Scientist: A phenylalanine sits on a strand of our target, the protein-export chaperone SecB from Enterococcus. How does the starting nanobody meet it?

SecB sequence: MDTAPIYFQGYKINSIKYETSDTDVELTEDYKPEIEFGIDEKFEKGTVKITSVMNTANRQITITVSGVFKINKNYTDDKKEILNFLGLNGSAILLPYVRAIVSMLTTLDSNQAIVLPTINVMDLLNQE

Starting nanobody: QVQLQESGGGLVQAGGSLRLSCAASGGDTDFGAMAWFRQAPGKAREFAAGIYSYNGRTDYEDSVKGRFTISRDNAKNTMYLQMNSLKPEDTAVYYCAASKPWMYNTRLSRIKYDYWGKGTQVTVSS

Co-folded model of the target and the binder:
């Protein structure tokens, strides 16, 4: 298993804000999560944090999830390359969790879950 | 020691233009992102424009979008802010900022900028 640049170590939910309104809220037309990622000074650990804001019908949802990754120095020691893997692959690992959490939350007070659309992580990070 | 030096500020009449420069020197200038912040009298410092080093992607505060253009010359380690159609509310001290290459955020305004210049005054008279 030393063929991967990063190894997922787990995630946590940092915050959930779920608000309802008596009136309809503006629907989210273009789902674009905020993604923050970086590596520590010892080049041993990476973190990815995703903040998503979703507005639909009378619900406004903000969720923040973070993940921790072990950096495989045997794969590369180039910090820029590891940052690219964290941004692309790390985000791709975390986004399904955000999607699942939103789906579960939105079934609690309605009979239809919201399913977040898939996104092109490459386009979101503007990296090629 | 990384040093950021702003230049190009001054007094200009409303509707005019200025070009700010931020030269980076000393230490490791391999930044993740660079940005311009501004602080008007009595107000908090706010993001105006930013640029990522790796792909050149830019972002702007809504009130300057379409009037300001950020750019970078990698060979000279210099970032520029072209400010057109200036308004009195653009009067502020403009600060250059840069981040370490170890941190990235898809929102340029939310990046932790580690290095800061001392600022250059821009005054727009009516």
């Amino acid at each position: 298993m030393d063929t991967a640049p990063i190894y997922f170590q787990g995630y946590k939910i940092n915050s959930i804000k779920y608000e309802t309104s008596d009136t309809d809220v503006e629907l989210t037309e273009d789902y674009k999560p905020e993604i923050e990622f970086g590596i520590d000074e010892k080049f041993e650990k990476g973190t990815v944090k995703i903040t998503s804001v979703m507005n639909t019908a009378n619900r406004q949802i903000t969720i923040t999830v973070s993940g921790v990754f072990k950096i495989n120095k045997n794969y590369t020691d180039d910090k820029k390359e590891i940052l690219n893997f964290l941004g692309l692959n790390g985000s791709a690992i975390l986004l399904p969790y955000v999607r699942a959490i939103v789906s579960m939350l939105t079934t609690l007070d309605s009979n239809q879950a919201i399913v977040l659309p898939t996104i092109n992580v490459m386009d979101l990070l503007n990296q090629e | 020691q990384v040093q950021l030096q702003e230049s190009g500020g001054g007094l200009v009449q409303a509707g005019g233009s200025l070009r700010l420069s931020c030269a980076a020197s000393g230490g490791d200038t391999d930044f993740g992102a660079m940005a311009w912040f501004r602080q008007a009298p009595g107000k908090a410092r706010e993001f105006a424009a930013g640029i990522y080093s790796y792909n050149g992607r830019t972002d702007y505060e809504d009130s300057v979008k379409g009037r300001f253009t950020i750019s970078r010359d990698n060979a000279k380690n210099t970032m520029y802010l072209q400010m057109n159609s200036l308004k009195p509310e653009d009067t502020a001290v403009y600060y250059c900022a840069a981040s370490k290459p170890w941190m990235y955020n898809t929102r340029l305004s939310r990046i932790k900028y580690d290095y800061w210049g001392k600022g250059t005054q821009v005054t727009v008279s009516s």

Colleague: All structures and outcomes here are computed, and none comes from an assay. Numbering is sequential along each chain, without an antibody scheme. That residue is SecB's Phe37. The nanobody's CDR3 loop runs alongside it, with Trp102, Tyr104 and Thr106 forming backbone hydrogen bonds to the target's Ile39, Phe37 and Ile35, respectively. CDR2 reaches SecB's Leu125 and Asn126.

Scientist: What does Y104H do in CDR3?

Colleague: It ranks lower than the start. The tyrosine rests against SecB's Phe37 and hydrogen-bonds to the backbone of its Leu125, whereas the mutant cannot be placed reliably. Histidine may be too small and polar for these hydrophobic neighbours.

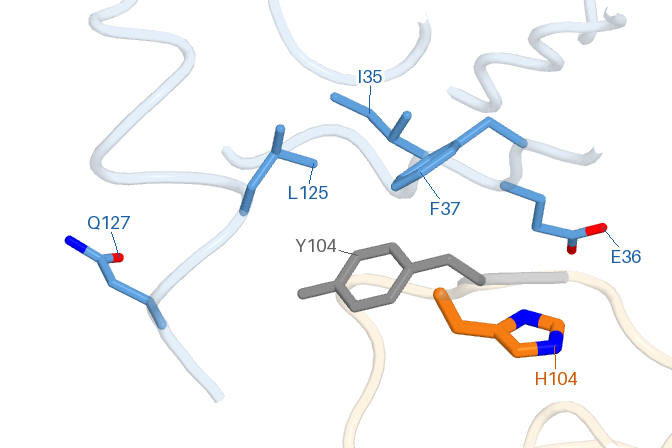
Y104H is shown with the old side chain gray, the new one orange, and target residues including Ile35, Phe37 and Leu125 blue. Throughout, dashed lines are the polar contacts of just the one model drawn; a bond that most other predictions lack is treated as absent in the text.

Scientist: And Y54K, in CDR2?

Colleague: It is predicted to be harmful. Binder Tyr54 has no consistent partner at this stage, so lost contacts don't explain it. The lysine mutant's position is uncertain, and repulsion from SecB's nearby Lys80 is only a possibility.

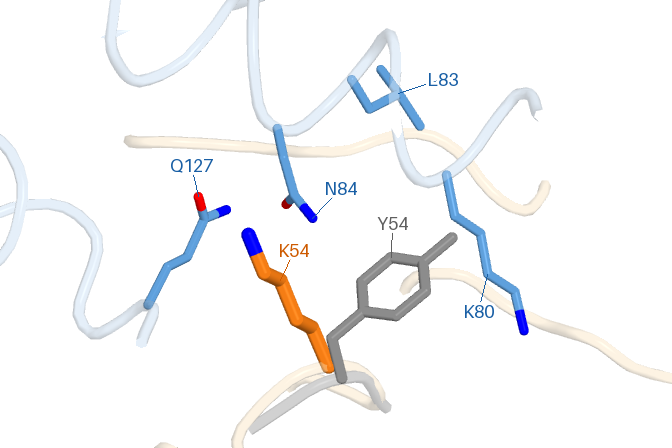
Y54K is overlaid on the earlier pose, near target Lys80, Leu83 and Asn84.

Scientist: What about W102Y/Y104N/T106S?

Colleague: A predicted loss, with no dependable binding arrangement. All three strand-pairing residues shrink, which probably weakens their packing against SecB's Ile39, Lys79, Phe37 and Ile35. No single replacement can be blamed.

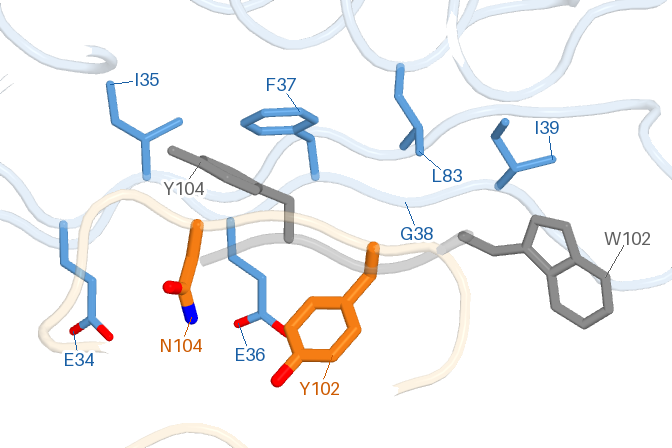
W102Y/Y104N appears beside target residues Glu34 through Ile39 and Leu83.

Scientist: How does Y104Q fare alone?

Colleague: It is expected to reduce affinity, and the model is unsure where the binder sits. Glutamine can form hydrogen bonds, but presumably cannot stand in for a ring against target Phe37.

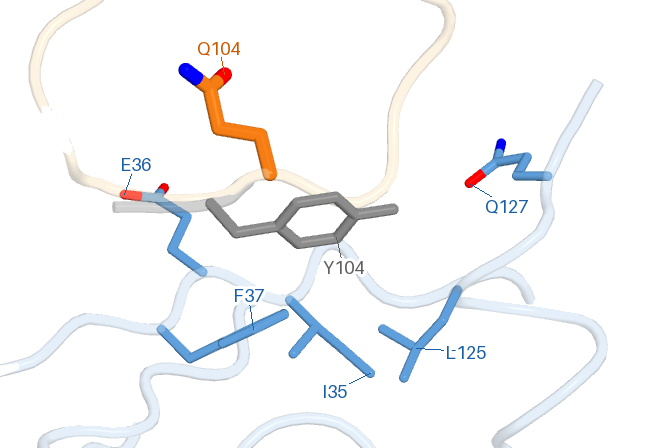
Y104Q is drawn with target Ile35, Phe37 and Leu125.

Scientist: What happens with D30S in CDR1?

Colleague: It is predicted to be harmless, without a gain, so the start remains the best design so far. Neither side chain holds a steady contact. Some packing appears elsewhere, including binder Tyr54 against SecB's Leu83, but the ranking hardly moves.

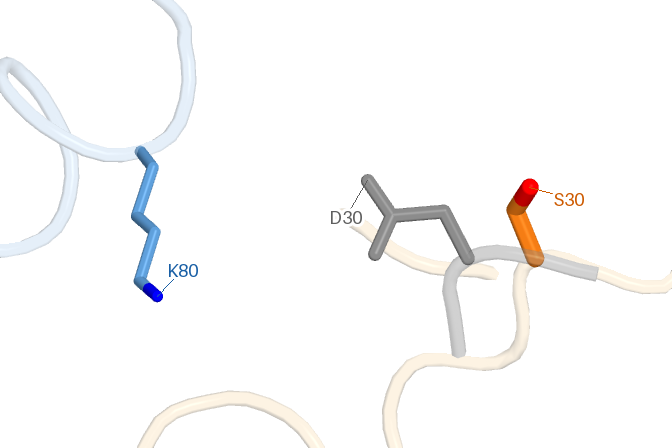
D30S is shown near target Lys80.

Scientist: And P101S, just before the strand-pairing stretch of CDR3?

Colleague: It ranks higher and is carried forward. Proline only grazes SecB's Leu83, and serine has no regular partner, so the benefit may come from letting the loop settle differently. Binder Tyr54 now lies against target Phe37 and Leu83, and binder Asp30 forms a salt bridge with target Lys79. Meanwhile, the nanobody's Asn105 and Arg107 let go of SecB's Glu34.

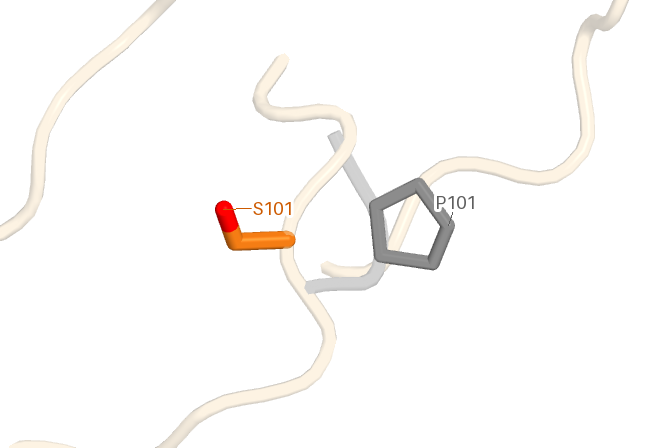
P101S is shown with the old binder overlaid on the new pose and no target residue close enough to draw.

Scientist: With that serine in place, what does Y104F do?

Colleague: It ranks about the same and is not kept. Both rings touch SecB's Phe37 and Leu125, and the backbone hydrogen bond survives. The hydroxyl seems dispensable in this setting.

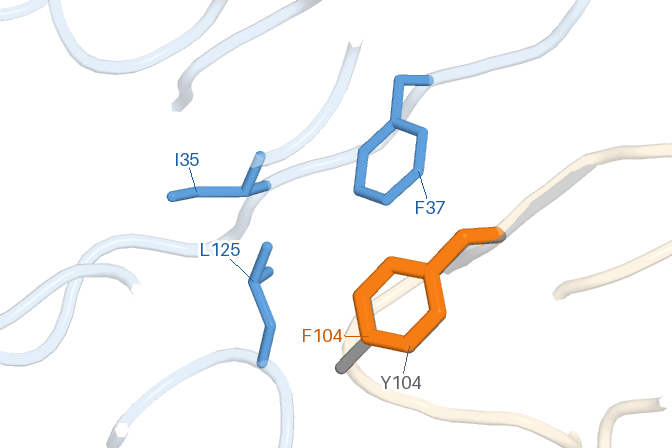
Y104F sits among target Ile35, Phe37 and Leu125.

Scientist: What about the same replacement in CDR2, Y54F?

Colleague: That is predicted to be helpful and gives the best design so far. Either ring contacts the target's Phe37, Lys80, Leu83 and Asn84, between strand and helix. Unchanged partners leave the gain unexplained, though removing a partly buried hydroxyl could lower the cost of shedding water.

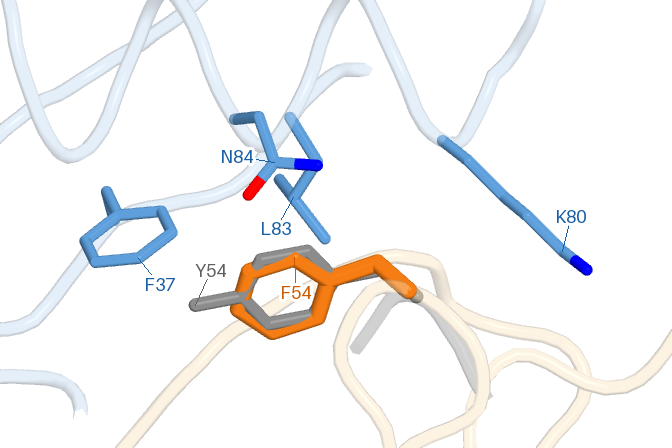
Y54F is surrounded by target Phe37, Lys80, Leu83 and Asn84.

Scientist: And Y104F on this background?

Colleague: Here it ranks lower, so tyrosine stays. In this design the tyrosine also reaches SecB's Ile35, while phenylalanine touches only its Phe37 and Leu125. Binder Trp102 also loses target Leu83. Those losses may explain why the same replacement now carries a cost.

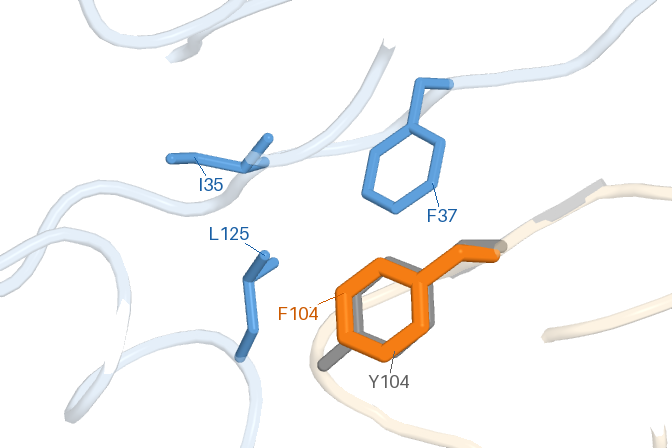
Y104F is drawn against target Ile35, Phe37 and Leu125.

Scientist: How about a larger ring, Y104W?

Colleague: A large predicted loss. Tryptophan keeps the backbone bond and touches the same target residues, Ile35, Phe37 and Leu125, so the contacts offer no clear reason. Its bulk may strain the fit.

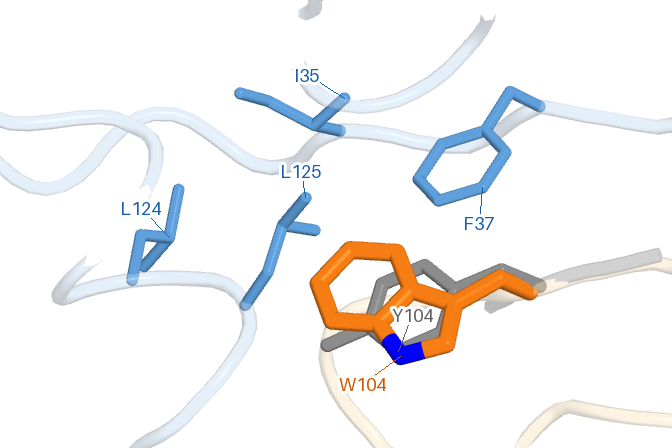
Y104W appears with target Ile35, Phe37, Leu124 and Leu125.

Scientist: What does N55L do in CDR2?

Colleague: It is expected to reduce affinity sharply. Asparagine only brushes SecB's Asn84 and Leu125, and leucine makes similarly faint contact with its Phe37, Asn84 and Asn126. That explains little, but asparagine might support a loop turn that leucine adopts poorly.

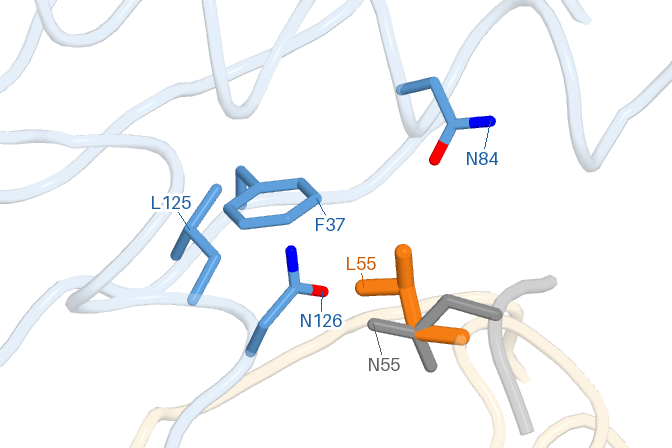
N55L is shown near target Phe37, Asn84, Leu125 and Asn126.

Scientist: And S53R, in the same loop?

Colleague: It ranks lower. Both side chains just skim SecB's Lys80, so the contacts don't distinguish them. A bulky positive group beside that lysine is plausibly unfavorable.

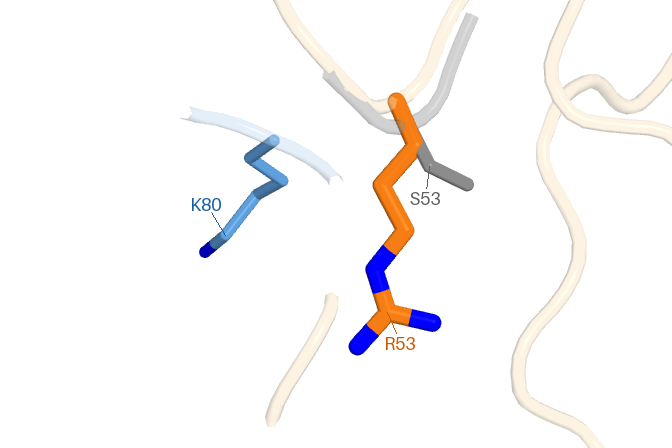
S53R is drawn beside target Lys80.

Scientist: What comes of S101L/Y104F/N105T in CDR3?

Colleague: A predicted gain, and all three are carried forward. Binder Thr105 adds a hydrogen bond to SecB's Glu36, which the asparagine merely rests against in the preceding design. Threonine also generally suits strands. Binder Leu101 has no lasting contact, while Phe104 keeps target Phe37 and Leu125 but gives up Ile35. Since Y104F alone ranks lower, its companions apparently compensate, but their contributions can't be separated.

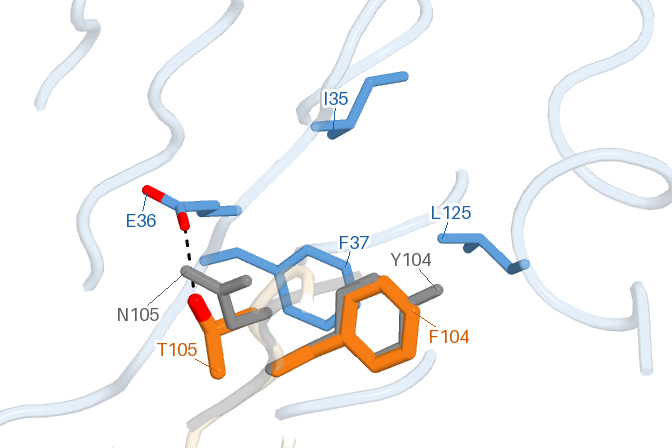
Y104F/N105T lies alongside target Ile35, Glu36, Phe37 and Leu125.

Scientist: What about R57Y in CDR2?

Colleague: It is expected to enhance affinity and is kept. Arginine hydrogen-bonds to the backbone of SecB's Leu124, Leu125 and Gln127. Tyrosine instead lies across the target's Leu125, Asn126 and Gln127, with a hydrogen bond to that glutamine. A rigid ring may cover this helix end better than a flexible charged chain. Binder Arg110 also regains a salt bridge with target Glu34, which could contribute.

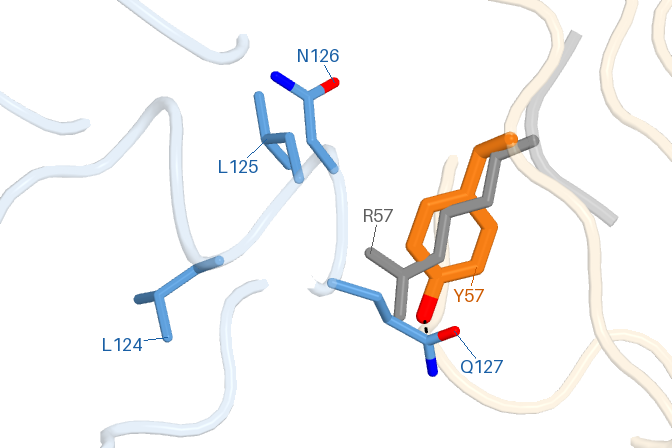
R57Y is shown with target Leu124, Leu125, Asn126 and Gln127.

Scientist: And K112R, further along CDR3?

Colleague: The ranking is essentially unchanged, so lysine stays. The charge is conserved, and neither residue consistently reaches SecB.

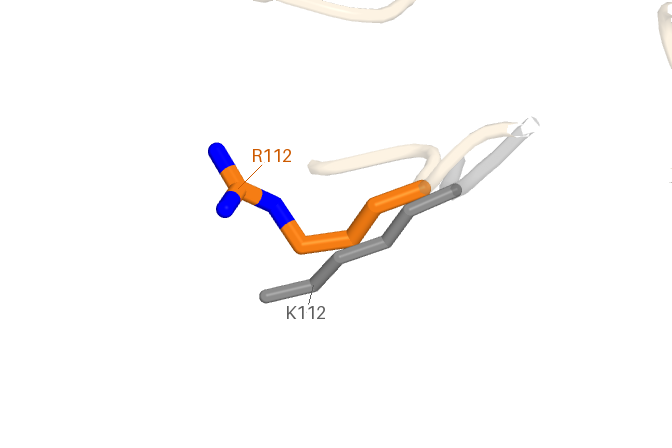
K112R is shown with no target residue near enough to draw.

Scientist: How does the CDR2 mutant S53D/F54R/Y57F fare?

Colleague: It ranks far lower, with no trustworthy placement on SecB. Arginine replaces the ring nestled against target Phe37 and Leu83 and brings positive charge near target Lys80, echoing Y54K. But the mutant also adds an acid at binder position 53 and removes the hydroxyl at 57, so the cause is not isolated.

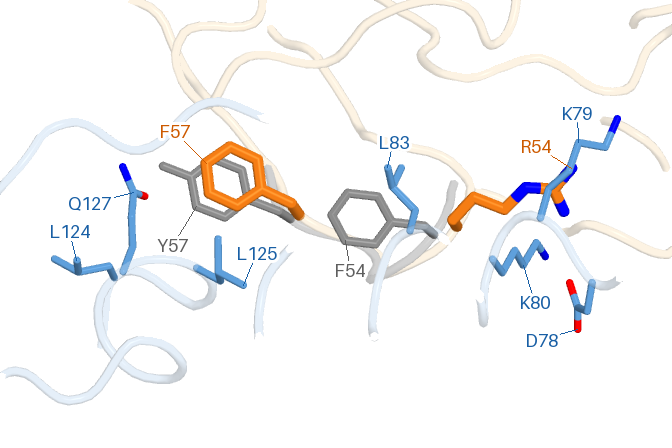
F54R/Y57F is overlaid on the earlier pose, near target Lys80, Leu83, Leu125 and Gln127.

Scientist: What does F104H do in CDR3?

Colleague: It is predicted to be very harmful. Histidine retains the backbone bond and packing with SecB's Phe37 but loses its Leu125, and binder Arg110's salt bridge disappears. This suggests that the position needs a hydrophobic ring spanning both target residues.

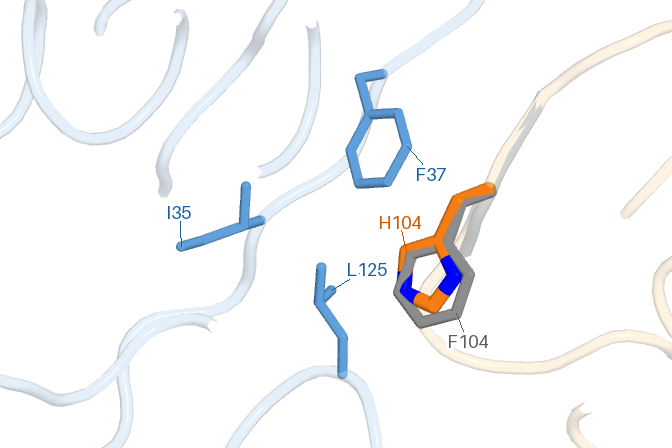
F104H is drawn with target Ile35, Phe37 and Leu125.

Scientist: Which design is best overall?

Colleague: The one carrying Y54F/R57Y/P101L/Y104F/N105T. It ranks far higher than the start, and its interface is predicted with confidence.

Final nanobody: QVQLQESGGGLVQAGGSLRLSCAASGGDTDFGAMAWFRQAPGKAREFAAGIYSFNGYTDYEDSVKGRFTISRDNAKNTMYLQMNSLKPEDTAVYYCAASKLWMFTTRLSRIKYDYWGKGTQVTVSS

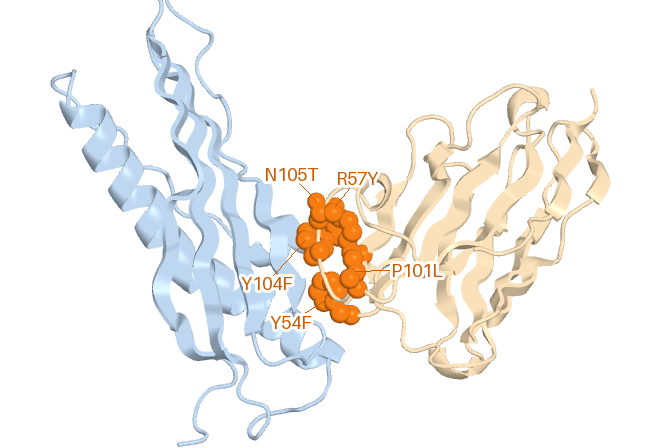
The final complex shows SecB in pale blue and the nanobody in pale orange, with side chains that differ from the start as orange spheres.

Scientist: So what does this target want from a binder?

Colleague: The predictions favor a CDR3 that pairs with SecB's strand through the backbones of Trp102 and Phe104. The tryptophan covers the target's Lys79, Lys80 and Leu83. Binder position 104 suits phenylalanine or tyrosine, depending on its neighbours, to span target Phe37 and Leu125. In CDR2, they favor phenylalanine at 54, between strand and helix, and tyrosine at 57, over target Leu125 to Gln127.

Polar contacts surround these rings in the model: binder Thr105, Asp30 and Arg110 meet SecB's Glu36, Lys79 and Glu34, respectively, though none is shown to be essential. Replacing proline at binder position 101 is also favored. The predictions argue against histidine, glutamine or tryptophan at binder position 104, positive charge at 53 or 54, leucine at 55, and shrinking the strand-pairing side chains together.